The surface this nanobody covers on its target, a Peptidase C39-like domain-containing protein from Pseudomonadota, is made mostly of loops, with a few strand residues among them. Both the structures and the verdicts on binding come from computation, not experiment.

Target: MRYDVPLIAQTTGMGCWAASIAMILGWKNQASFDPSLIAANPGGTNYVPSLTNGLDPNDRYILQRNGFAVEEPACYTPSAITALVDHYGPLWLAGLVPLSGVAHPVPHIRVVTGFEGGQVYINDPWPVHSGSRYTRSFQTIFVGQMETLGATELSQPAPIYLAHLATSSAFG

Starting nanobody: EVKLVESGGGLVQPGGSLRLSCAASGSLSDFFSVGWYRQTPGKQRDLVADIAAFSYIVYGDSVKGRFTISRDNTKNTVYLQMNSLKPEDTAVYYCYGFSDDQKKYWGQGTQVTVSS

Predicted complex (target, then binder):
């Protein structure tokens, strides 16, 4: 399944989380969203996320307040990702990602806009003010980047790797 | 224009400690990542430590467990605490920054010499 998700670039170096939420909300609501509106209404008990401070990777409140469900950490199979994308739509995905111009891979959030034919379709809020679209293999995105981030956070409570809009069985 | 200025280098005995500081003339919050590289004569600059988005920290293999990077955004300063220093740590240490608008900034360097 592949979705037509609007590309929304991050406006600061710490803004990938907000831009990725805005892309998925924009897709759902058929509207343009401003990442600063996402950051202007923060949640969390231990950290106030912002476009300059970023998101606490262990604090789920801002995602849940925007109607997202957070999946449990796992080594997902291609069939599991297919099921998630087909049922819930685009995915908010964390990974250890090599960004253009950055000396080493960093924790970064992007939007999975589709998965079909072994190809993962990505809207990336990086670079700042530009964003980018690309495709990569399942192995690169989920094994090489998402699972690698999970391995670097082995002692962390409840890390957030993957989220999507929540769907009730009563509505579809 | 943002400038990075290192301080805290000097001569120290093996097993000793030093703390390097890097003061930024602008706001550290405008940097995607900040960190430290070092260079010995005739070699390329090697990554020592970097602190990037979401306080993500990377260390060079030879310093892991001995060096600690930190940042204080209220003082616009990046620190490198160097413990258990070895003669192999002798180098010029450079502060490095990569801004949100993707510009690269280098300090002038500070000499660290570890010898008896």
């Amino acid at each position: 399944m592949r979705y037509d998700v609007p590309l929304i670039a991050q406006t600061t170096g710490m803004g990938c989380w907000a831009a990725s939420i805005a892309m998925i909300l924009g897709w759902k609501n058929q509207a343009s969203f401003d990442p600063s509106l996402i950051a202007a209404n923060p949640g969390g008990t231990n950290y106030v996320p912002s476009l300059t401070n970023g998101l606490d990777p262990n604090d789920r409140y801002i995602l849940q307040r925007n109607g997202f469900a957070v999946e449990e950490p796992a080594c997902y199979t291609p069939s599991a990702i297919t099921a998630l994308v087909d049922h819930y739509g685009p995915l908010w995905l964390a990974g250890l990602v090599p960004l253009s111009g950055v000396a080493h891979p960093v924790p970064h959030i992007r939007v999975v806009t589709g998965f079909e034919g072994g190809q993962v379709y990505i809207n990336d809020p990086w670079p700042v003010h530009s964003g980018s679209r690309y495709t990569r293999s399942f192995q690169t995105i989920f094994v090489g980047q998402m699972e690698t981030l999970g391995a670097t956070e082995l002692s962390q409570p409840a890390p957030i790797y993957l989220a999507h809009l929540a769907t009730s069985s009563a509505f579809g | 224009e943002v400038k990075l200025v290192e301080s805290g280098g000097g001569l120290v005995q093996p097993g000793g400690s030093l703390r390097l500081s890097c003061a930024a003339s602008g706001s550290l919050s405008d940097f995607f990542s900040v960190g430290w590289y070092r260079q010995t004569p005739g070699k390329q600059r090697d990554l020592v430590a970097d602190i990037a988005a979401f306080s993500y920290i990377v260390y060079g293999d030879s310093v892991k467990g001995r060096f600690t990077i930190s940042r204080d955004n209220t003082k616009n300063t990046v620190y490198l605490q160097m413990n258990s220093l070895k003669p192999e740590d002798t180098a010029v240490y450079y502060c490095y920054g990569f801004s949100d608008d993707q510009k690269k900034y280098w300090g002038q360097g500070t000499q660290v010499t570890v010898s008896s």

Numbering runs sequentially along each chain, not by an antibody scheme. Mutations always refer to the binder.

## Round 1: positions 50 and 98

D50E/F98G ranks far lower than the start, with no reliable binding mode. In the starting binder, D50 in CDR2 hydrogen-bonds to target H104, and F98 in CDR3 lies against target G101, V102 and W126. Glutamate may overreach the histidine, while glycine removes the ring altogether.

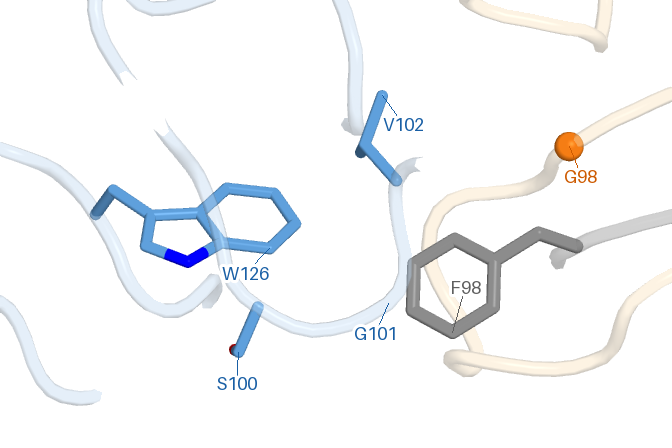
F98G near target S100, G101, V102 and W126, with the old side chain gray, the new one orange and target residues blue. Each close-up shows one of several predicted models, with close polar atoms joined by dashes; the text follows the consensus of the predictions, so the two can differ.

## Round 2: three CDR2 positions

Predicted affinity is much lower for A52V/F54W/Y56K, and its placement is uncertain. Before mutation, binder A52 grazes the target, F54 meets target C16, G54, L55 and P107, and Y56 covers target L96, H104, V106 and P107. Added bulk, or a charge on this largely nonpolar patch, could be responsible.

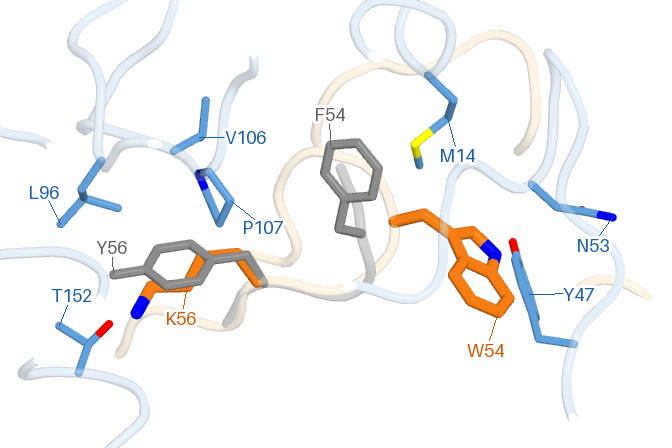
F54W/Y56K laid onto the earlier design's pose, near target M14, L96, V106 and P107.

## Round 3: aliphatic side chains

The predicted effect of A52L/F54V/D100L is negative. Binder L52 reaches target V106, but V54 trades the phenylalanine's contacts for target T52. Leucine cannot keep binder D100's hydrogen bond to the target G13 backbone, and binder D50's bond to target H104 also disappears. The new nonpolar contacts apparently fail to compensate.

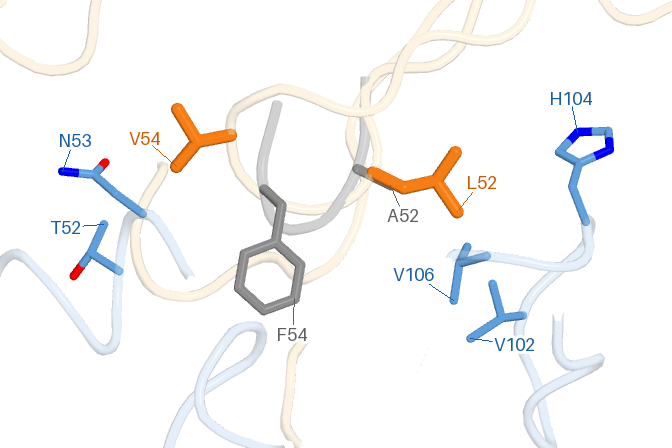
F54V/A52L near target T52, V102, H104 and V106, with the old binder laid onto the new pose.

## Round 4: positions 58, 102 and 103

V58Y/Q102R/K103E ranks higher and becomes the best design so far. Binder Y58 offers target H104 a ring in place of valine. Binder R102 keeps glutamine's contact with target W126, adds target P127 and hydrogen-bonds to target S100, as suits a long side chain with a polar tip. Position 103 has no lasting contact before or after, and no mutation can be credited alone.

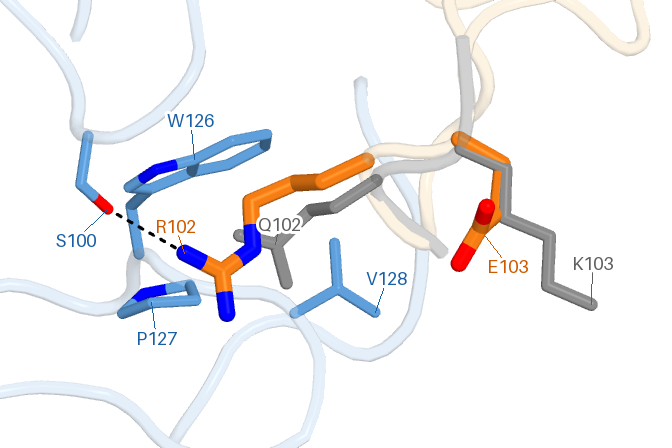
Q102R/K103E near target S100, W126, P127 and V128.

## Round 5: two glutamines

With Y56Q/F98Q, predicted affinity is much lower and no dependable pose emerges. Binder Y56 had rested on target L96, H104 and P107, and binder F98 on target G101, V102 and W126. Flexible, polar glutamine is probably a poor match for one or both surfaces.

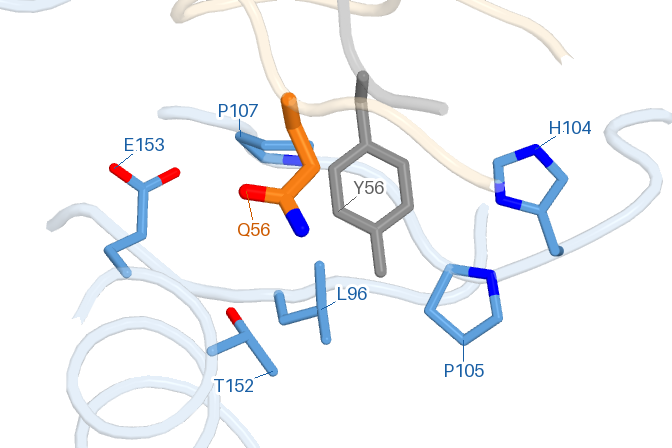
Y56Q near target L96, H104, P105 and P107.

## Round 6: positions 58 and 100

Y58V/D100Y ranks far lower and cannot be placed reliably. Valine already met target H104 in the start, so suspicion falls on tyrosine. It replaces the compact binder D100, which sits against target T12 and G13 and bonds to the latter's backbone.

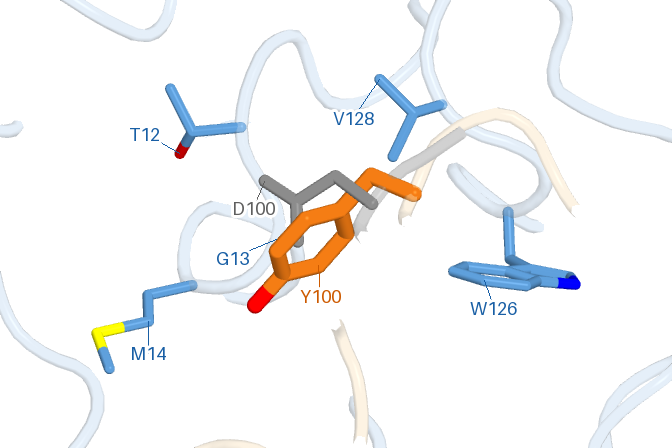
D100Y near target T12, G13, M14 and W126.

## Round 7: around the target histidine

D50G/Y58F has a strongly negative predicted effect, leaving the pose unresolved. Both original residues touch target H104. Phenylalanine retains a ring, whereas glycine forfeits the hydrogen bond and seems the likelier cause.

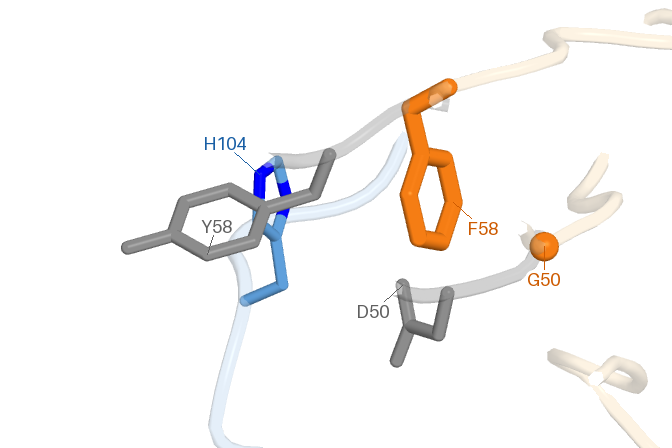
D50G/Y58F beside target H104.

## Round 8: two tyrosines

F32Y/D100Y ranks far below the best design so far, without a trustworthy pose. Binder F32, in CDR1, had nestled among target G13, V102, V106 and W126. Tyrosine adds only a hydroxyl there, and the recurrence of D100Y points more toward position 100.

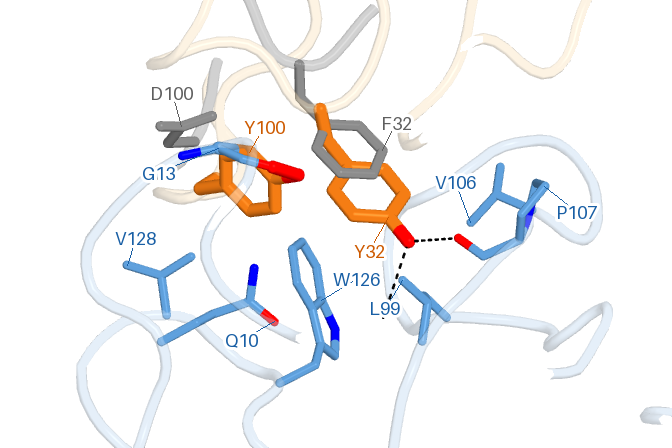
F32Y/D100Y near target G13, L99, V106 and W126.

## Round 9: two leucines

For F32L/D100L, predicted affinity is much lower and the binding mode is unclear. The binder gives up both the ring beside target W126 and the carboxylate bonded to target G13. Hydrophobicity alone seems unable to replace the pair.

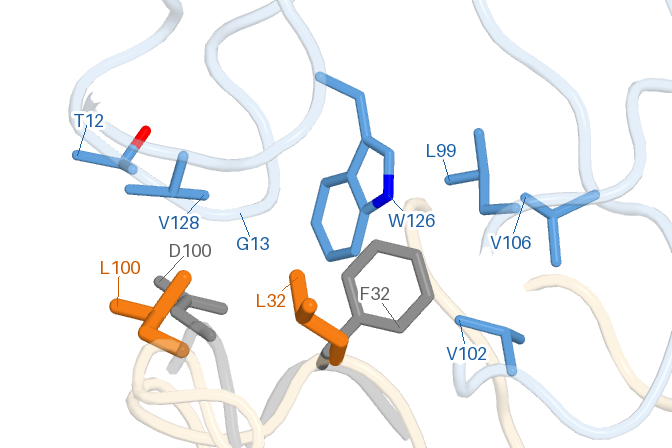
F32L/D100L near target T12, G13, V102 and W126.

## Round 10: two hydroxyl groups

A53T/F98Y ranks far lower. Both residues keep their contacts and add hydrogen bonds to the target backbone, binder T53 to P107 and binder Y98 to G101. However, binder R102 loses its bond to target S100, and binder D100 fits less closely against target G13. The new bonds may disturb CDR3, though the contacts do not fully explain so large a drop.

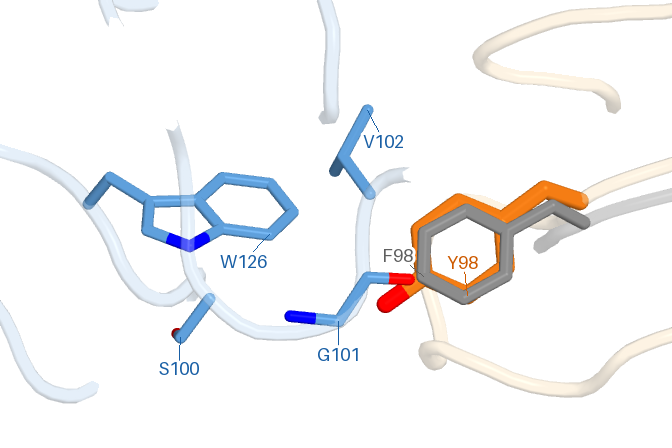
F98Y near target S100, G101, V102 and W126.

## Round 11: positions 58 and 102

The predicted effect of Y58V/R102E is negative. Binder V58 still touches target H104, but E102 keeps only target P127, losing W126 and the bond to S100. Binder D100 also loosens against target G13. This fits a useful role for arginine, although the simultaneous loss of tyrosine prevents a firm conclusion.

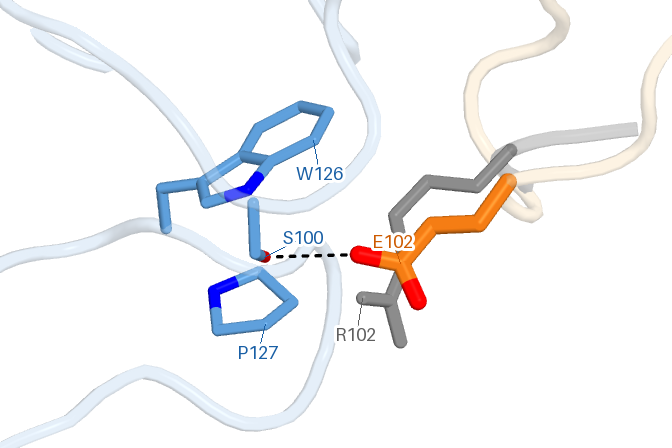
R102E near target S100, W126 and P127.

## Round 12: positions 32 and 98

F32Y/F98L has higher predicted affinity and is carried forward. Binder Y32 holds target G13, V102 and W126 but releases V106, while the smaller L98 touches only target V102. Elsewhere, binder Y56 gains target T152 and L154, perhaps through a small shift in seating. Tyrosine is evidently acceptable at 32 here, which supports blaming D100Y in round 8.

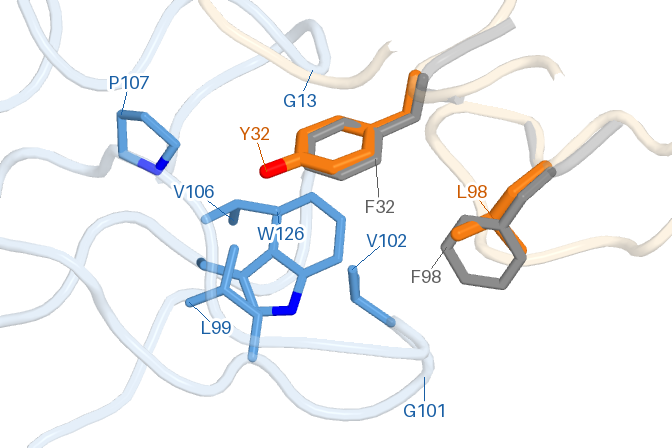
F32Y/F98L near target G13, G101, V102 and W126.

## Round 13: positions 32, 100 and 101

Y32P/D100S/D101N ranks far lower, with no convincing pose. Proline removes the aromatic ring and constrains CDR1, while serine may be too short to reach the target G13 backbone. Binder D101 had only brushed target V128 and H129, so its change is less suspect.

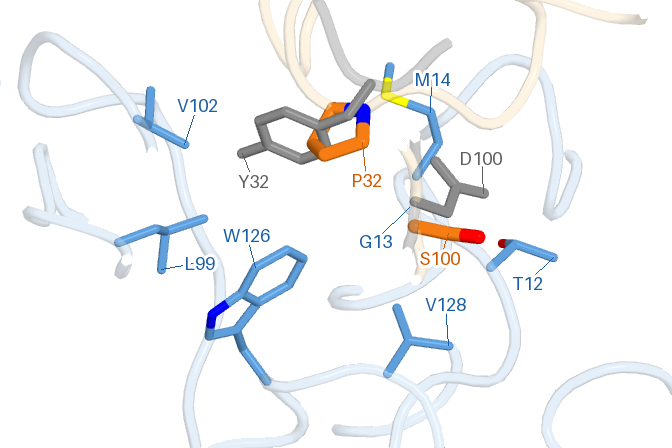
Y32P/D100S near target T12, G13, V102 and W126.

## Round 14: positions 32, 53 and 58

Predicted affinity is much lower with Y32I/A53L/Y58F. Binder I32 keeps target G13 and W126 but loses V102. Binder L53 adds target V106 to alanine's contact with M14, and binder F58 stays on target H104. These modest differences leave the size of the drop unexplained.

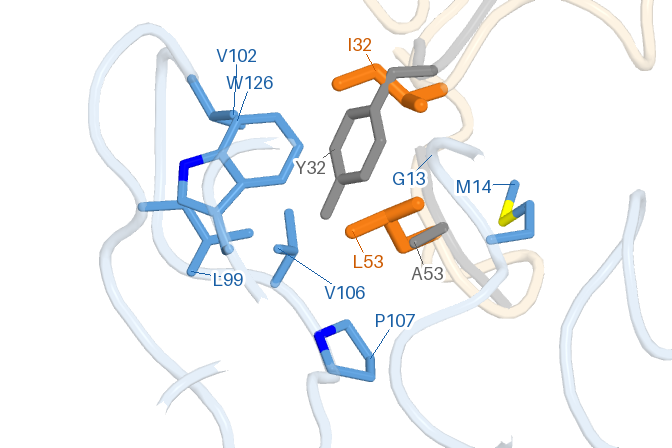
Y32I/A53L near target G13, M14, V102, V106 and W126.

## Round 15: positions 33 and 54

S33A/F54N ranks higher, making it the best design so far. Neither residue at binder position 33 makes lasting contact. Binder N54 leaves the phenylalanine's site on target C16, L55 and P107 for target M14, which binder Y32 now also reaches. Binder Y56 loses target L96, T152 and L154. A closer fit around the methionine may outweigh these losses, but the two mutations cannot be separated.

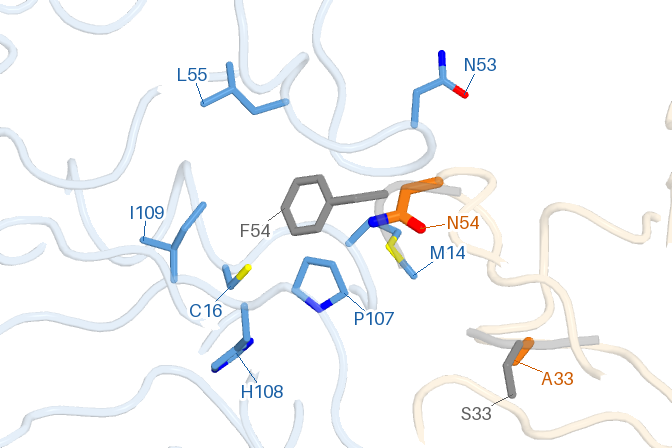
S33A/F54N near target M14, C16, L55 and P107.

## Round 16: positions 32 and 98 again

The predicted effect of Y32D/L98I is strongly negative, and the pose is in doubt. Aspartate would put a charge where binder Y32 meets the largely nonpolar target G13, M14, V102 and W126. Isoleucine's branching might also alter the fit against target V102.

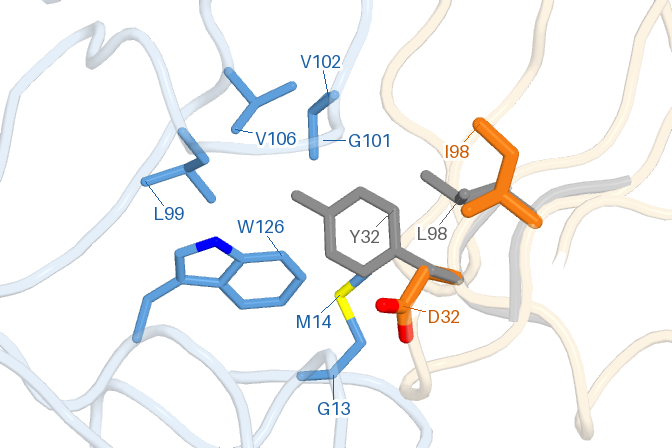
Y32D/L98I laid onto the earlier design's pose, near target G13, M14, V102 and W126.

## Round 17: positions 56 and 100

Y56L/D100S ranks far lower and finds no secure placement. It removes the binder's ring from target P107 and its carboxylate from target T12 and G13. Either loss could matter.

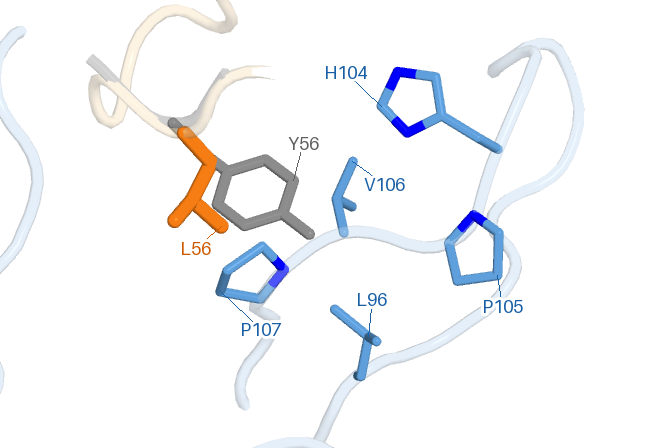
Y56L laid onto the earlier design's pose, near target L96, H104, V106 and P107.

## What the predictions favor

The best design overall comes from round 15 and carries F32Y/S33A/F54N/V58Y/F98L/Q102R/K103E. It ranks far higher than the start, and its interface is predicted with confidence.

Final nanobody: EVKLVESGGGLVQPGGSLRLSCAASGSLSDFYAVGWYRQTPGKQRDLVADIAANSYIYYGDSVKGRFTISRDNTKNTVYLQMNSLKPEDTAVYYCYGLSDDREKYWGQGTQVTVSS

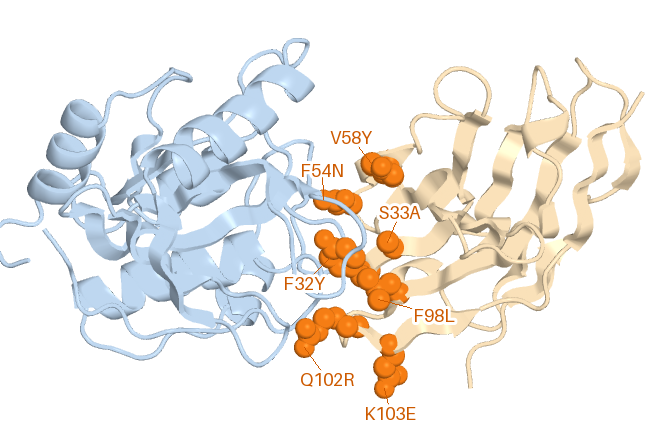
The final complex, with the target pale blue, the binder pale orange and side chains that differ from the start as orange spheres.

The predictions favor an aromatic residue at binder position 32, against target G13, M14, V102 and W126. Around it they favor two aspartates: binder D50 bonded to target H104, and binder D100 bonded to the target G13 backbone. Every variant replacing either aspartate ranks lower, although always alongside other mutations.

Supporting contacts come from tyrosines at binder 56 and 58, on target P107 and H104 respectively, and from compact binder A53 and N54 on target M14. In CDR3, the preferred combination has leucine at 98 against target V102, and arginine at 102 reaching target S100, G101, W126 and P127.

The changes to avoid, by these predictions, are removing the rings at binder 32 or 56, enlarging 53, and placing glycine or a polar group at 98. Extra contacts are not enough, since variants that gain some while losing an established hydrogen bond rank lower.